# Designing a minibinder for an archaeal phosphotyrosine protein phosphatase I domain-containing protein

Target sequence: MVLFVCKENSYRSQIAEAIFNSVSKKDFAISASGAEPAKEVSPEAIALLKSRYGIDMSGQRPKMLTEDMLKSASRIITVCDPDDCVLLPKSYNAEHWDIPKFEAMDEEEKEKNLENLYERVRKLAMELAR

Starting binder sequence: QSPSNATPEEKERFTALIQRLRPGAKVLQGPNIVPIEWRGKAAVPVDDAEEVLEFLGLEKDAEEDKRELLALMRKILGL

Computed backbone of the complex, before any changes:
């Protein structure tokens, strides 16, 4: 499985999980918090993903990263910007996606950055399906 | 994976030591994972306690403090 990690697991990593699971044919993704998990998935993120792509992630929940998740993942990706990122042990060879925080963006910026994140996740799913 | 070997008192001492050396740092609880937040970032030491020194920039701090920090971290991680 693919593991997406961000600091609170409320927005960016949840969106990445939902997109991967919607487009992948052979594999699945989970997401986790590398710090204290948020109490809930962002209602804004749920609404944005539903309105733009028809993807419903309202059943997803924030959760803290576990060692078992790190050991079970075939790919580990941190989805954060440099100022709020999670540093995982070097031995896991995590990949880093520089994804800005959506909460500070206006609507046009959110749409553009969501499209960019969608395409990155879709390309990953296609790569793993080969 | 490996259960923690640290007592509740040792976990509190680790937290207190981190906060003394780096005010504003936050030590989080997990069964096999101890995320540490500092300056907006988080580090997740799992199987290498020395990574905490690098993350917090503690390479030049007192050797006794670094030694104690590593010993406590290894106990927490079950190493």
């Amino acid at each position: 499985m693919v593991l997406f990690v961000c600091k609170e697991n409320s927005y960016r990593s949840q969106i990445a999980e939902a997109i991967f699971n919607s487009v992948s044919k052979k594999d699945f993704a989970i997401s986790a918090s590398g710090a204290e998990p948020a109490k809930e998935v962002s209602p804004e993120a749920i609404a944005l993903l539903k309105s733009r792509y028809g993807i419903d992630m309202s059943g997803q929940r924030p959760k803290m990263l576990t060692e078992d998740m790190l050991k079970s993942a075939s790919r580990i990706i941190t989805v954060c910007d440099p100022d709020d990122c999670v540093l995982l042990p070097k031995s896991y060879n995590a990949e880093h996606w520089d994804i800005p925080k959506f909460e500070a963006m206006d609507e046009e910026e959110k749409e553009k950055n969501l499209e960019n994140l969608y395409e990155r996740v879709r390309k990953l799913a296609m790569e793993l399906a080969r | 994976q490996s259960p923690s070997n640290a007592t509740p008192e040792e976990k509190e001492r680790f937290t207190a030591l981190i906060q003394r050396l780096r005010p504003g740092a936050k030590v989080l609880q997990g069964p096999n994972i101890v995320p540490i937040e500092w300056r907006g970032k988080a580090a997740v030491p799992v199987d290498d306690a020395e990574e905490v020194l690098e993350f917090l920039g503690l390479e030049k701090d007192a050797e006794e403090d670094k030694r104690e920090l590593l010993a406590l971290m290894r106990k927490i991680l079950g190493l």

All structures and effects on binding described here come from computer prediction, not laboratory measurement.

## D61A

The binder's Asp61 lies in a loop and has no lasting contact with the target. Replacing it with alanine is predicted to be harmless but no improvement, so the starting design remains the incumbent, the best so far. Ala61 makes no steady contact either, and the site is probably too remote to matter.

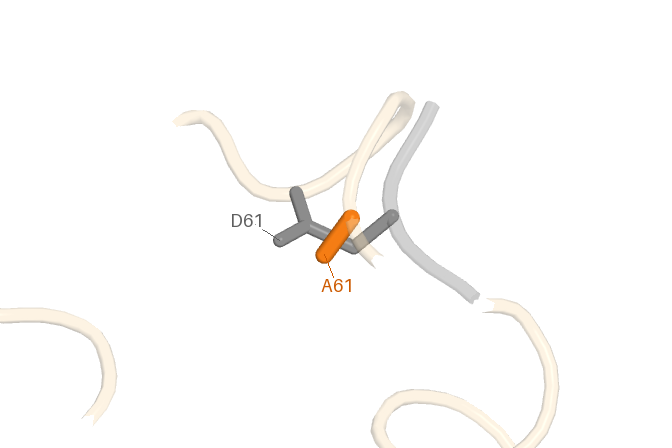
D61A, with no target residue near enough to draw; close-ups show the old side chain in gray, the new in orange and target residues in blue. The close-ups each come from a single predicted structure, whose polar contacts are dashed; a bond that most other predictions lack is treated as absent in the text.

## K41H, A42P and E51R

In the binder's third strand, Lys41 grazes the target's Pro82, Asp83 and Cys85, while Ala42 forms backbone hydrogen bonds with Cys85 and Leu87. Glu51, in the second helix, rests on the target's Pro89 and hydrogen-bonds to the Lys90 backbone.

The model finds this mutant far less likely to bind and cannot place it reliably. Proline lacks the amide hydrogen used in strand pairing, and Arg51 may repel Lys90, but neither effect is tested alone.

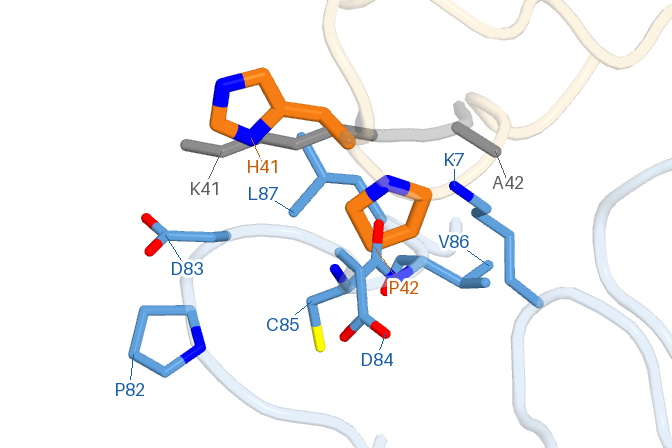
A42P and K41H, overlaid on the earlier pose, beside the target's Lys7 and Pro82 through Leu87.

## L28Y and V44W

Leu28, in the binder's first strand, lies against the target's Ala35 and Glu36. Val44, in the third, nestles among the target's Gly34, Leu65 and Leu88 and pairs with the Leu87 backbone.

The predicted effect is negative, and no trustworthy pose emerges. Either aromatic ring could be too bulky, particularly tryptophan in the space that valine fills.

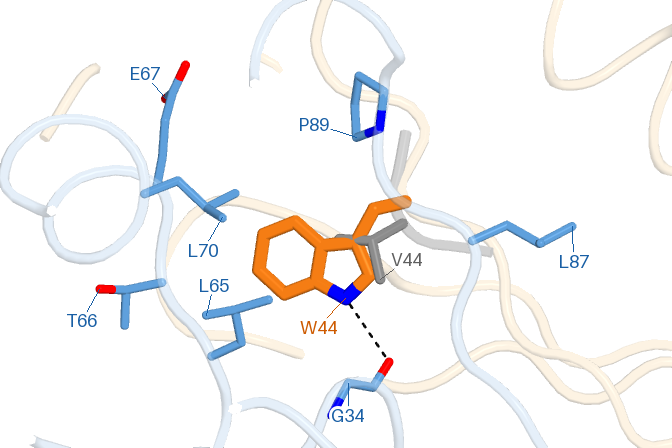
V44W with target residues including Gly34, Leu65, Leu87 and Pro89.

## E37A

Glu37, in the binder's second strand, leans on the target's Ala35. With alanine here, the mutant is expected to be a weaker binder. Its placement is uncertain, so contacts offer no explanation, though losing a negative charge near the target's Lys7 may matter.

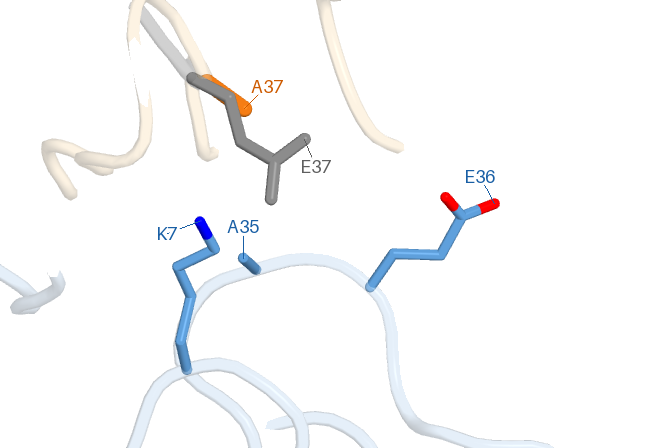
E37A near the target's Lys7, Ala35 and Glu36.

## A43Y

Ala43, in the binder's third strand, only brushes the target's Leu87. Tyrosine is predicted to be very helpful, and this mutant becomes the incumbent.

The ring packs against Leu87 and Pro89, probably covering nonpolar surface that a methyl group cannot reach. The binder's Pro35 also gains contact with the target's Ala35 and Met64, and its Val46 with Tyr92.

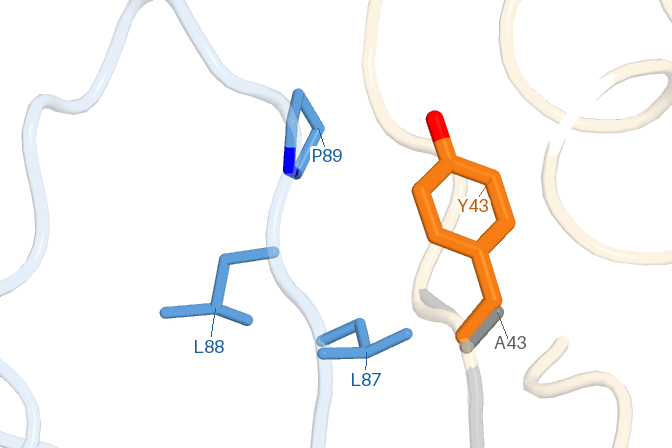
A43Y beside the target's Leu87, Leu88 and Pro89.

## L28M and E51T

In the incumbent, Leu28 touches the target's Ala35, and Glu51 both packs against the target's Lys90 and hydrogen-bonds to its backbone. The predicted effect of the pair is strongly negative.

Met28 keeps Ala35 and adds Glu36, but Thr51 loses hold of the target, and the binder's Glu54 loses its salt bridge to Lys90. Weakened contact with that lysine is the likelier cause.

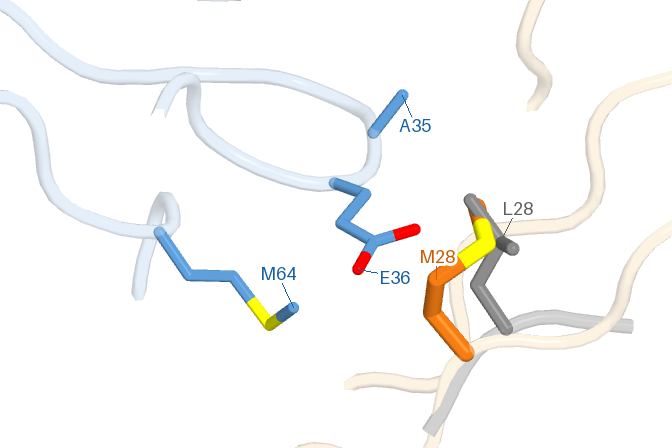
L28M near the target's Ala35, Glu36 and Met64.

## L28M, P35F and F55R

The binder's Leu28 touches the target's Ala35, and its second-strand Pro35 covers Gly34, Ala35 and Met64. Phe55, in the second helix, rests on the target's Leu87. By the model, this mutant is less likely to bind.

Met28 extends to Glu36 and Met64, Phe35 reaches Leu65, and Arg55 adds a hydrogen bond to the Leu88 backbone. However, the binder's Val44 leaves Leu65 and the Glu54 salt bridge disappears. These losses may outweigh the gains.

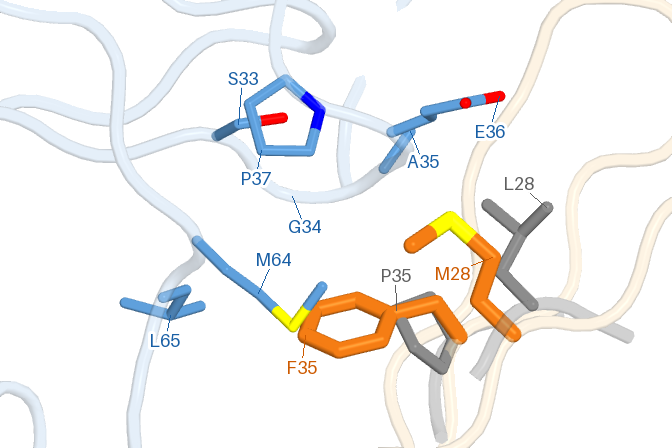
P35F and L28M among the target's Gly34, Ala35, Glu36, Met64 and Leu65.

## P35F

Here only the binder's Pro35 changes, where it covers the target's Gly34, Ala35 and Met64. The substitution is predicted to be very harmful.

Phe35 keeps those partners and adds Leu65, but the binder's Val44 loses Gly34 and Leu65, and Val46 loses Glu67. In this setting, the ring seems to gain contact at the third strand's expense.

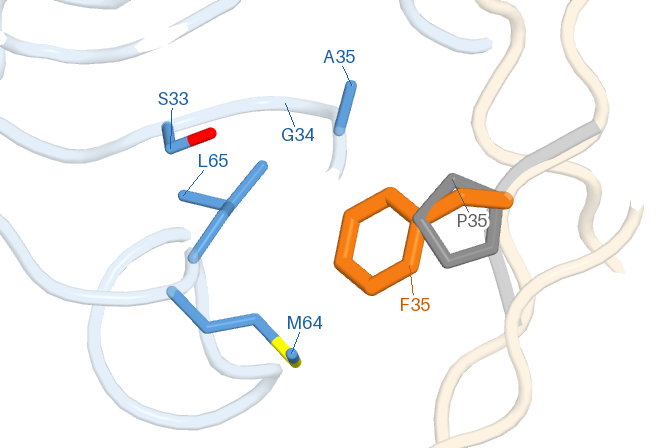
P35F with the target's Gly34, Ala35, Met64 and Leu65.

## R39K, A42K and E51R

The binder's loop residue Arg39 skims the target's Asp83, Ala42 pairs with the backbone of Cys85 and Leu87, and Glu51 holds Lys90. A much weaker binder is expected, and the model settles on no dependable pose.

Lys42 and Arg51 would put positive charges near the target's Lys7 and Lys90, respectively. Repulsion is plausible, but the blame cannot be apportioned.

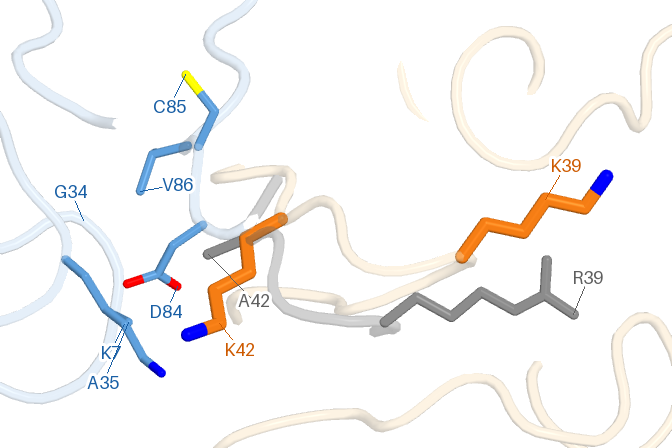
A42K and R39K near the target's Lys7, Asp84, Cys85 and Val86.

## V44I and V46T

The binder's Val44 sits among the target's Gly34, Leu65 and Leu88. In the following loop, Val46 touches the target's Glu67, Pro89 and Tyr92. Together the substitutions are predicted to be harmful.

Ile44 keeps its backbone bond to Leu87 but trades Leu65 for Val86 and Pro89, while the more polar Thr46 retains only Pro89. Even modest changes of size or polarity appear to disturb this patch.

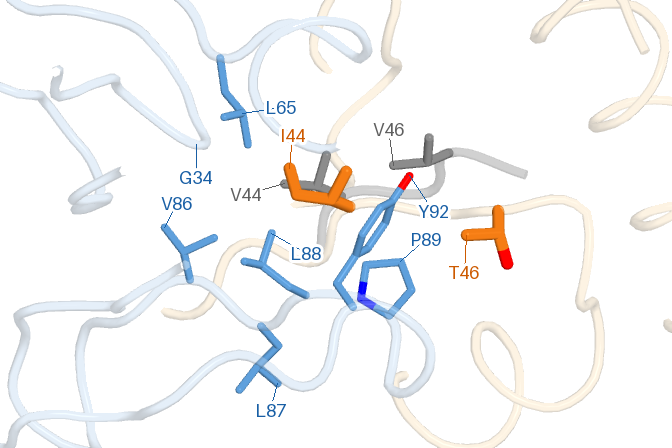
V44I and V46T with target residues including Leu65, Leu88, Pro89 and Tyr92.

## Q1E, K41R and A42V

The binder's terminal Gln1 touches the target's Glu67, Lys41 grazes Pro82, Asp83, Cys85 and Leu87, and Ala42 pairs with the target's strand. The predicted effect is neutral, and the incumbent stays.

Glu1 lets go, and Arg41 remains peripheral. Val42 preserves the pairing and packs against the target's Lys7 and Ala35, suggesting room for a small nonpolar side chain.

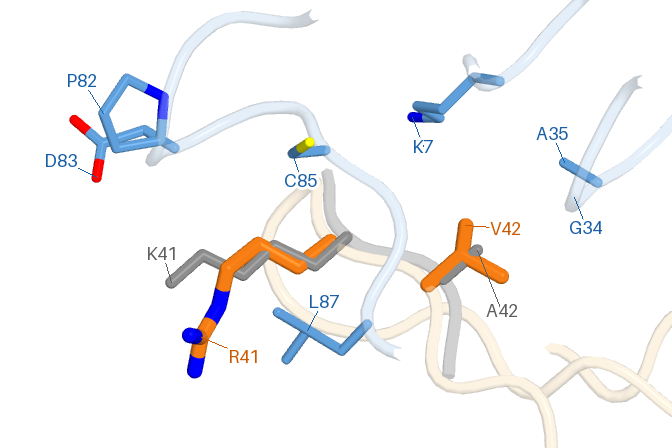
A42V and K41R near the target's Lys7, Ala35, Asp83, Cys85 and Leu87.

## L28M, P35F and P45F

The binder's Leu28 touches the target's Ala35, and its Pro35 covers Gly34, Ala35 and Met64. Pro45, in the third strand, has no stable target partner. This mutant is expected to be a stronger binder and becomes the incumbent.

Met28 contacts Glu36 and Met64, Phe35 contacts Gly34, Met64 and Leu65, and Phe45 just brushes Pro89. The binder's Val44 now keeps Leu65, and Ala42 gains Lys7 and Val86. Removing Pro45 may let the strand accommodate Phe35, which was unfavorable before, but no mutant isolates P45F.

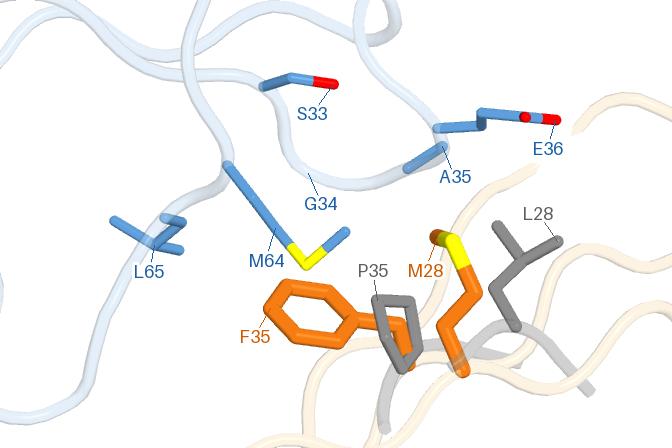
P35F and L28M beside the target's Gly34, Glu36, Met64 and Leu65.

## K41M and V44A

The binder's Lys41 now rests on the target's Leu87, and Val44 against Leu65, Leu88 and Pro89. Binding is far less likely for this mutant, according to the model.

Met41 adds Asp83 and Cys85, but Ala44 retains only its backbone bond to Leu87. The emptied nonpolar space is the probable cost.

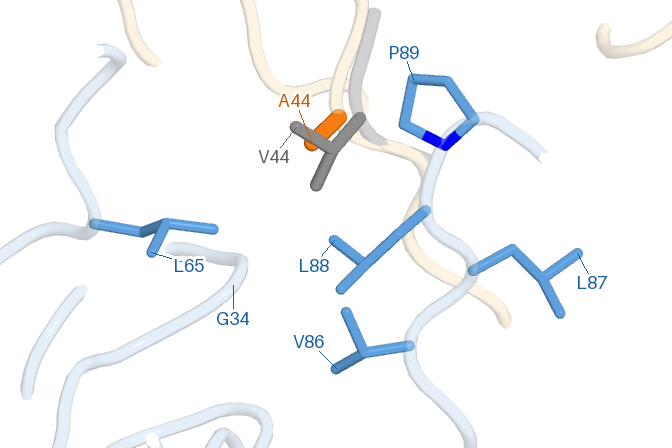
V44A among the target's Gly34, Leu65, Leu87, Leu88 and Pro89.

## R20K and F55R

Arg20, in the binder's first helix, makes no regular target contact, while Phe55 now lies against the target's Lys90. The predicted effect is positive, giving a new incumbent.

Lys20 stays off the interface. Arg55 packs against Leu87 and Lys90 and hydrogen-bonds to the Leu88 backbone, making it the likelier contributor: arginine offers both a nonpolar stem and a polar tip. It also appeared in an unfavorable mutant, so context seems to matter.

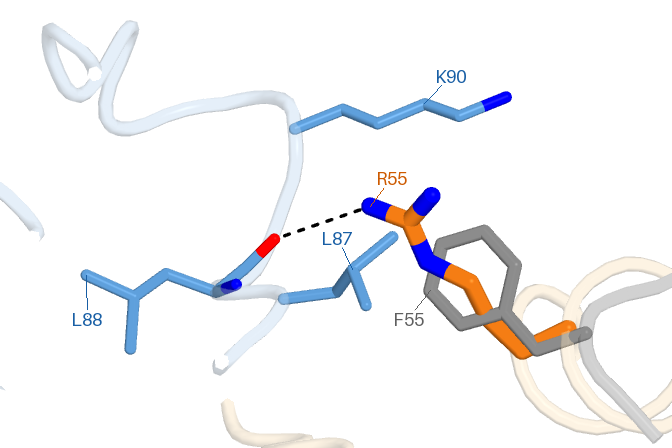
F55R with the target's Leu87, Leu88 and Lys90.

## K26R, V44G and D47P

The binder's first-strand Lys26 forms a salt bridge with the target's Glu36. Val44 fills the space between Gly34, Leu65, Leu88 and Pro89, and the loop residue Asp47 hydrogen-bonds to the target's Ser91.

The combination is predicted to be severely harmful and yields no credible pose. Glycine would remove the packing at 44 and proline the polar side chain at 47, and either could be responsible.

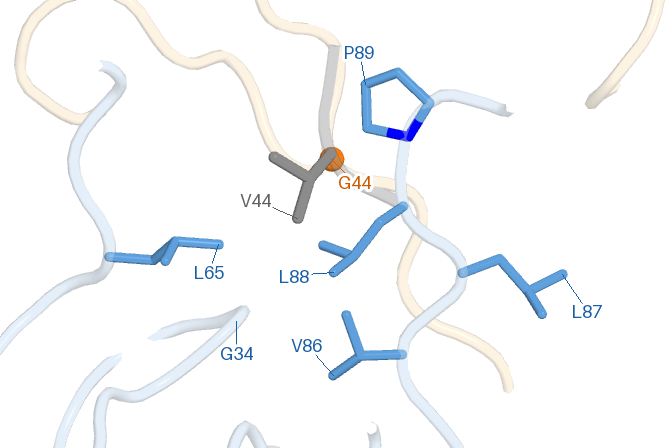
V44G with target residues including Gly34, Leu65, Leu88 and Pro89.

## D47S and R55H

The binder's Asp47 bonds to the target's Ser91, while Arg55 engages Leu87, Lys90 and the Leu88 backbone. The model expects a weaker binder.

Ser47 preserves the hydrogen bond, but His55 merely grazes Leu87, and the binder's Glu51 releases Lys90. Histidine is probably too short to replace arginine here.

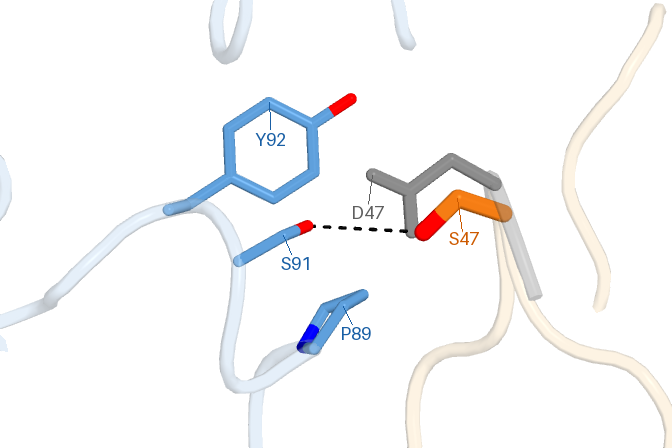
D47S near the target's Pro89, Ser91 and Tyr92.

## M28S and E51R

The binder's Met28 spans the target's Ala35, Glu36 and Met64, and Glu51 holds Lys90. The predicted effect is negative.

Ser28 exchanges that packing for a hydrogen bond to Glu36, and Arg51 brings a like charge close to Lys90. Salt bridges from the binder's Glu54 to Lys90 and Glu37 to Lys7 also vanish. Lost packing and repulsion could both contribute.

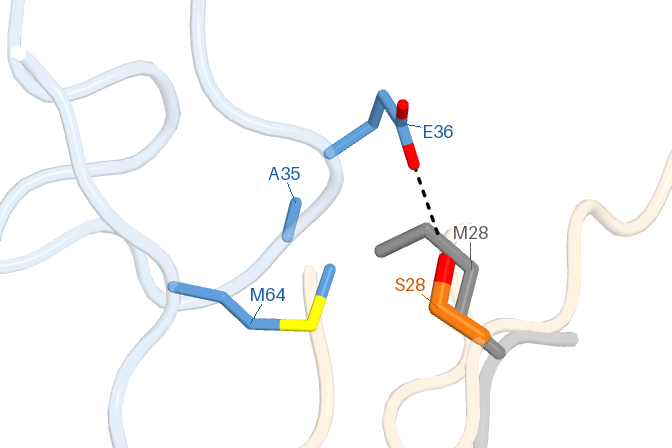
M28S beside the target's Ala35, Glu36 and Met64.

## K26Q

The binder's Lys26 forms a salt bridge with the target's Glu36. Glutamine is predicted to be harmless, with no gain, so the incumbent stands. Gln26 has no steady partner, suggesting that the bridge contributes little, perhaps because water competes for both charges.

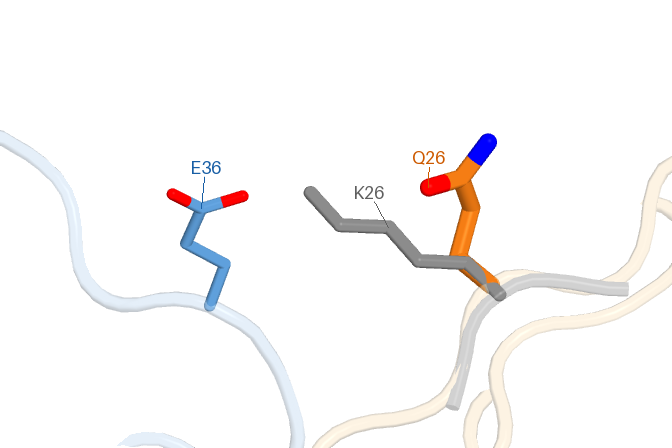
K26Q near the target's Glu36.

## What this target wants

The best design carries R20K, L28M, P35F, A43Y, P45F and F55R. The model places it confidently and finds it far more likely to bind than the starting design.

Final sequence: QSPSNATPEEKERFTALIQKLRPGAKVMQGPNIVFIEWRGKAYVFVDDAEEVLERLGLEKDAEEDKRELLALMRKILGL

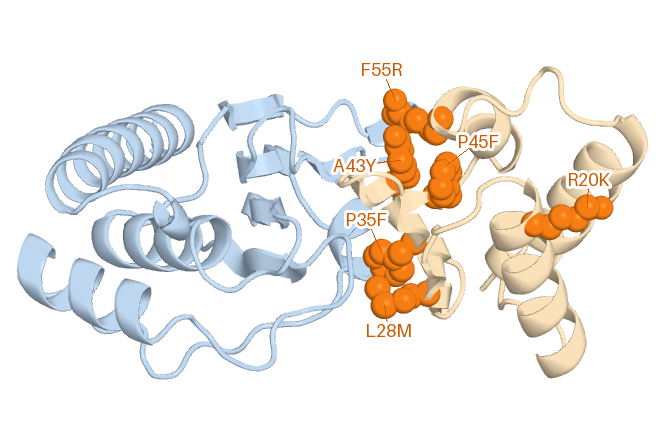
The final complex, with the target pale blue, the binder pale orange and side chains that differ from the start as orange spheres.

The predictions favor a binder strand whose positions 42 and 44 pair with the backbone of the target's Cys85 and Leu87. Along this stretch they favor a small nonpolar residue at 42, tyrosine at 43 over Leu87, and valines at 44 and 46 against the surface formed by Leu65, Leu88, Pro89 and Tyr92. Binder Met28 and Phe35 cover the target's Met64 region, but are favorable only in company with P45F among the mutants tried.

Around that core, the model prefers binder glutamates at 37, facing the target's Lys7, and at 51 and 54, facing Lys90. Arginine at 55 suits the final design by reaching the Leu88 backbone, and a polar residue at 47 meets Ser91. Binder positions 1, 26 and 61 appear tolerant.

The predictions argue against proline or lysine at 42, resizing Val44, replacing Glu51 and shortening Arg55, although these changes were tested only in combinations. They also disfavor P35F alone, whose new contact comes with losses along the central strand.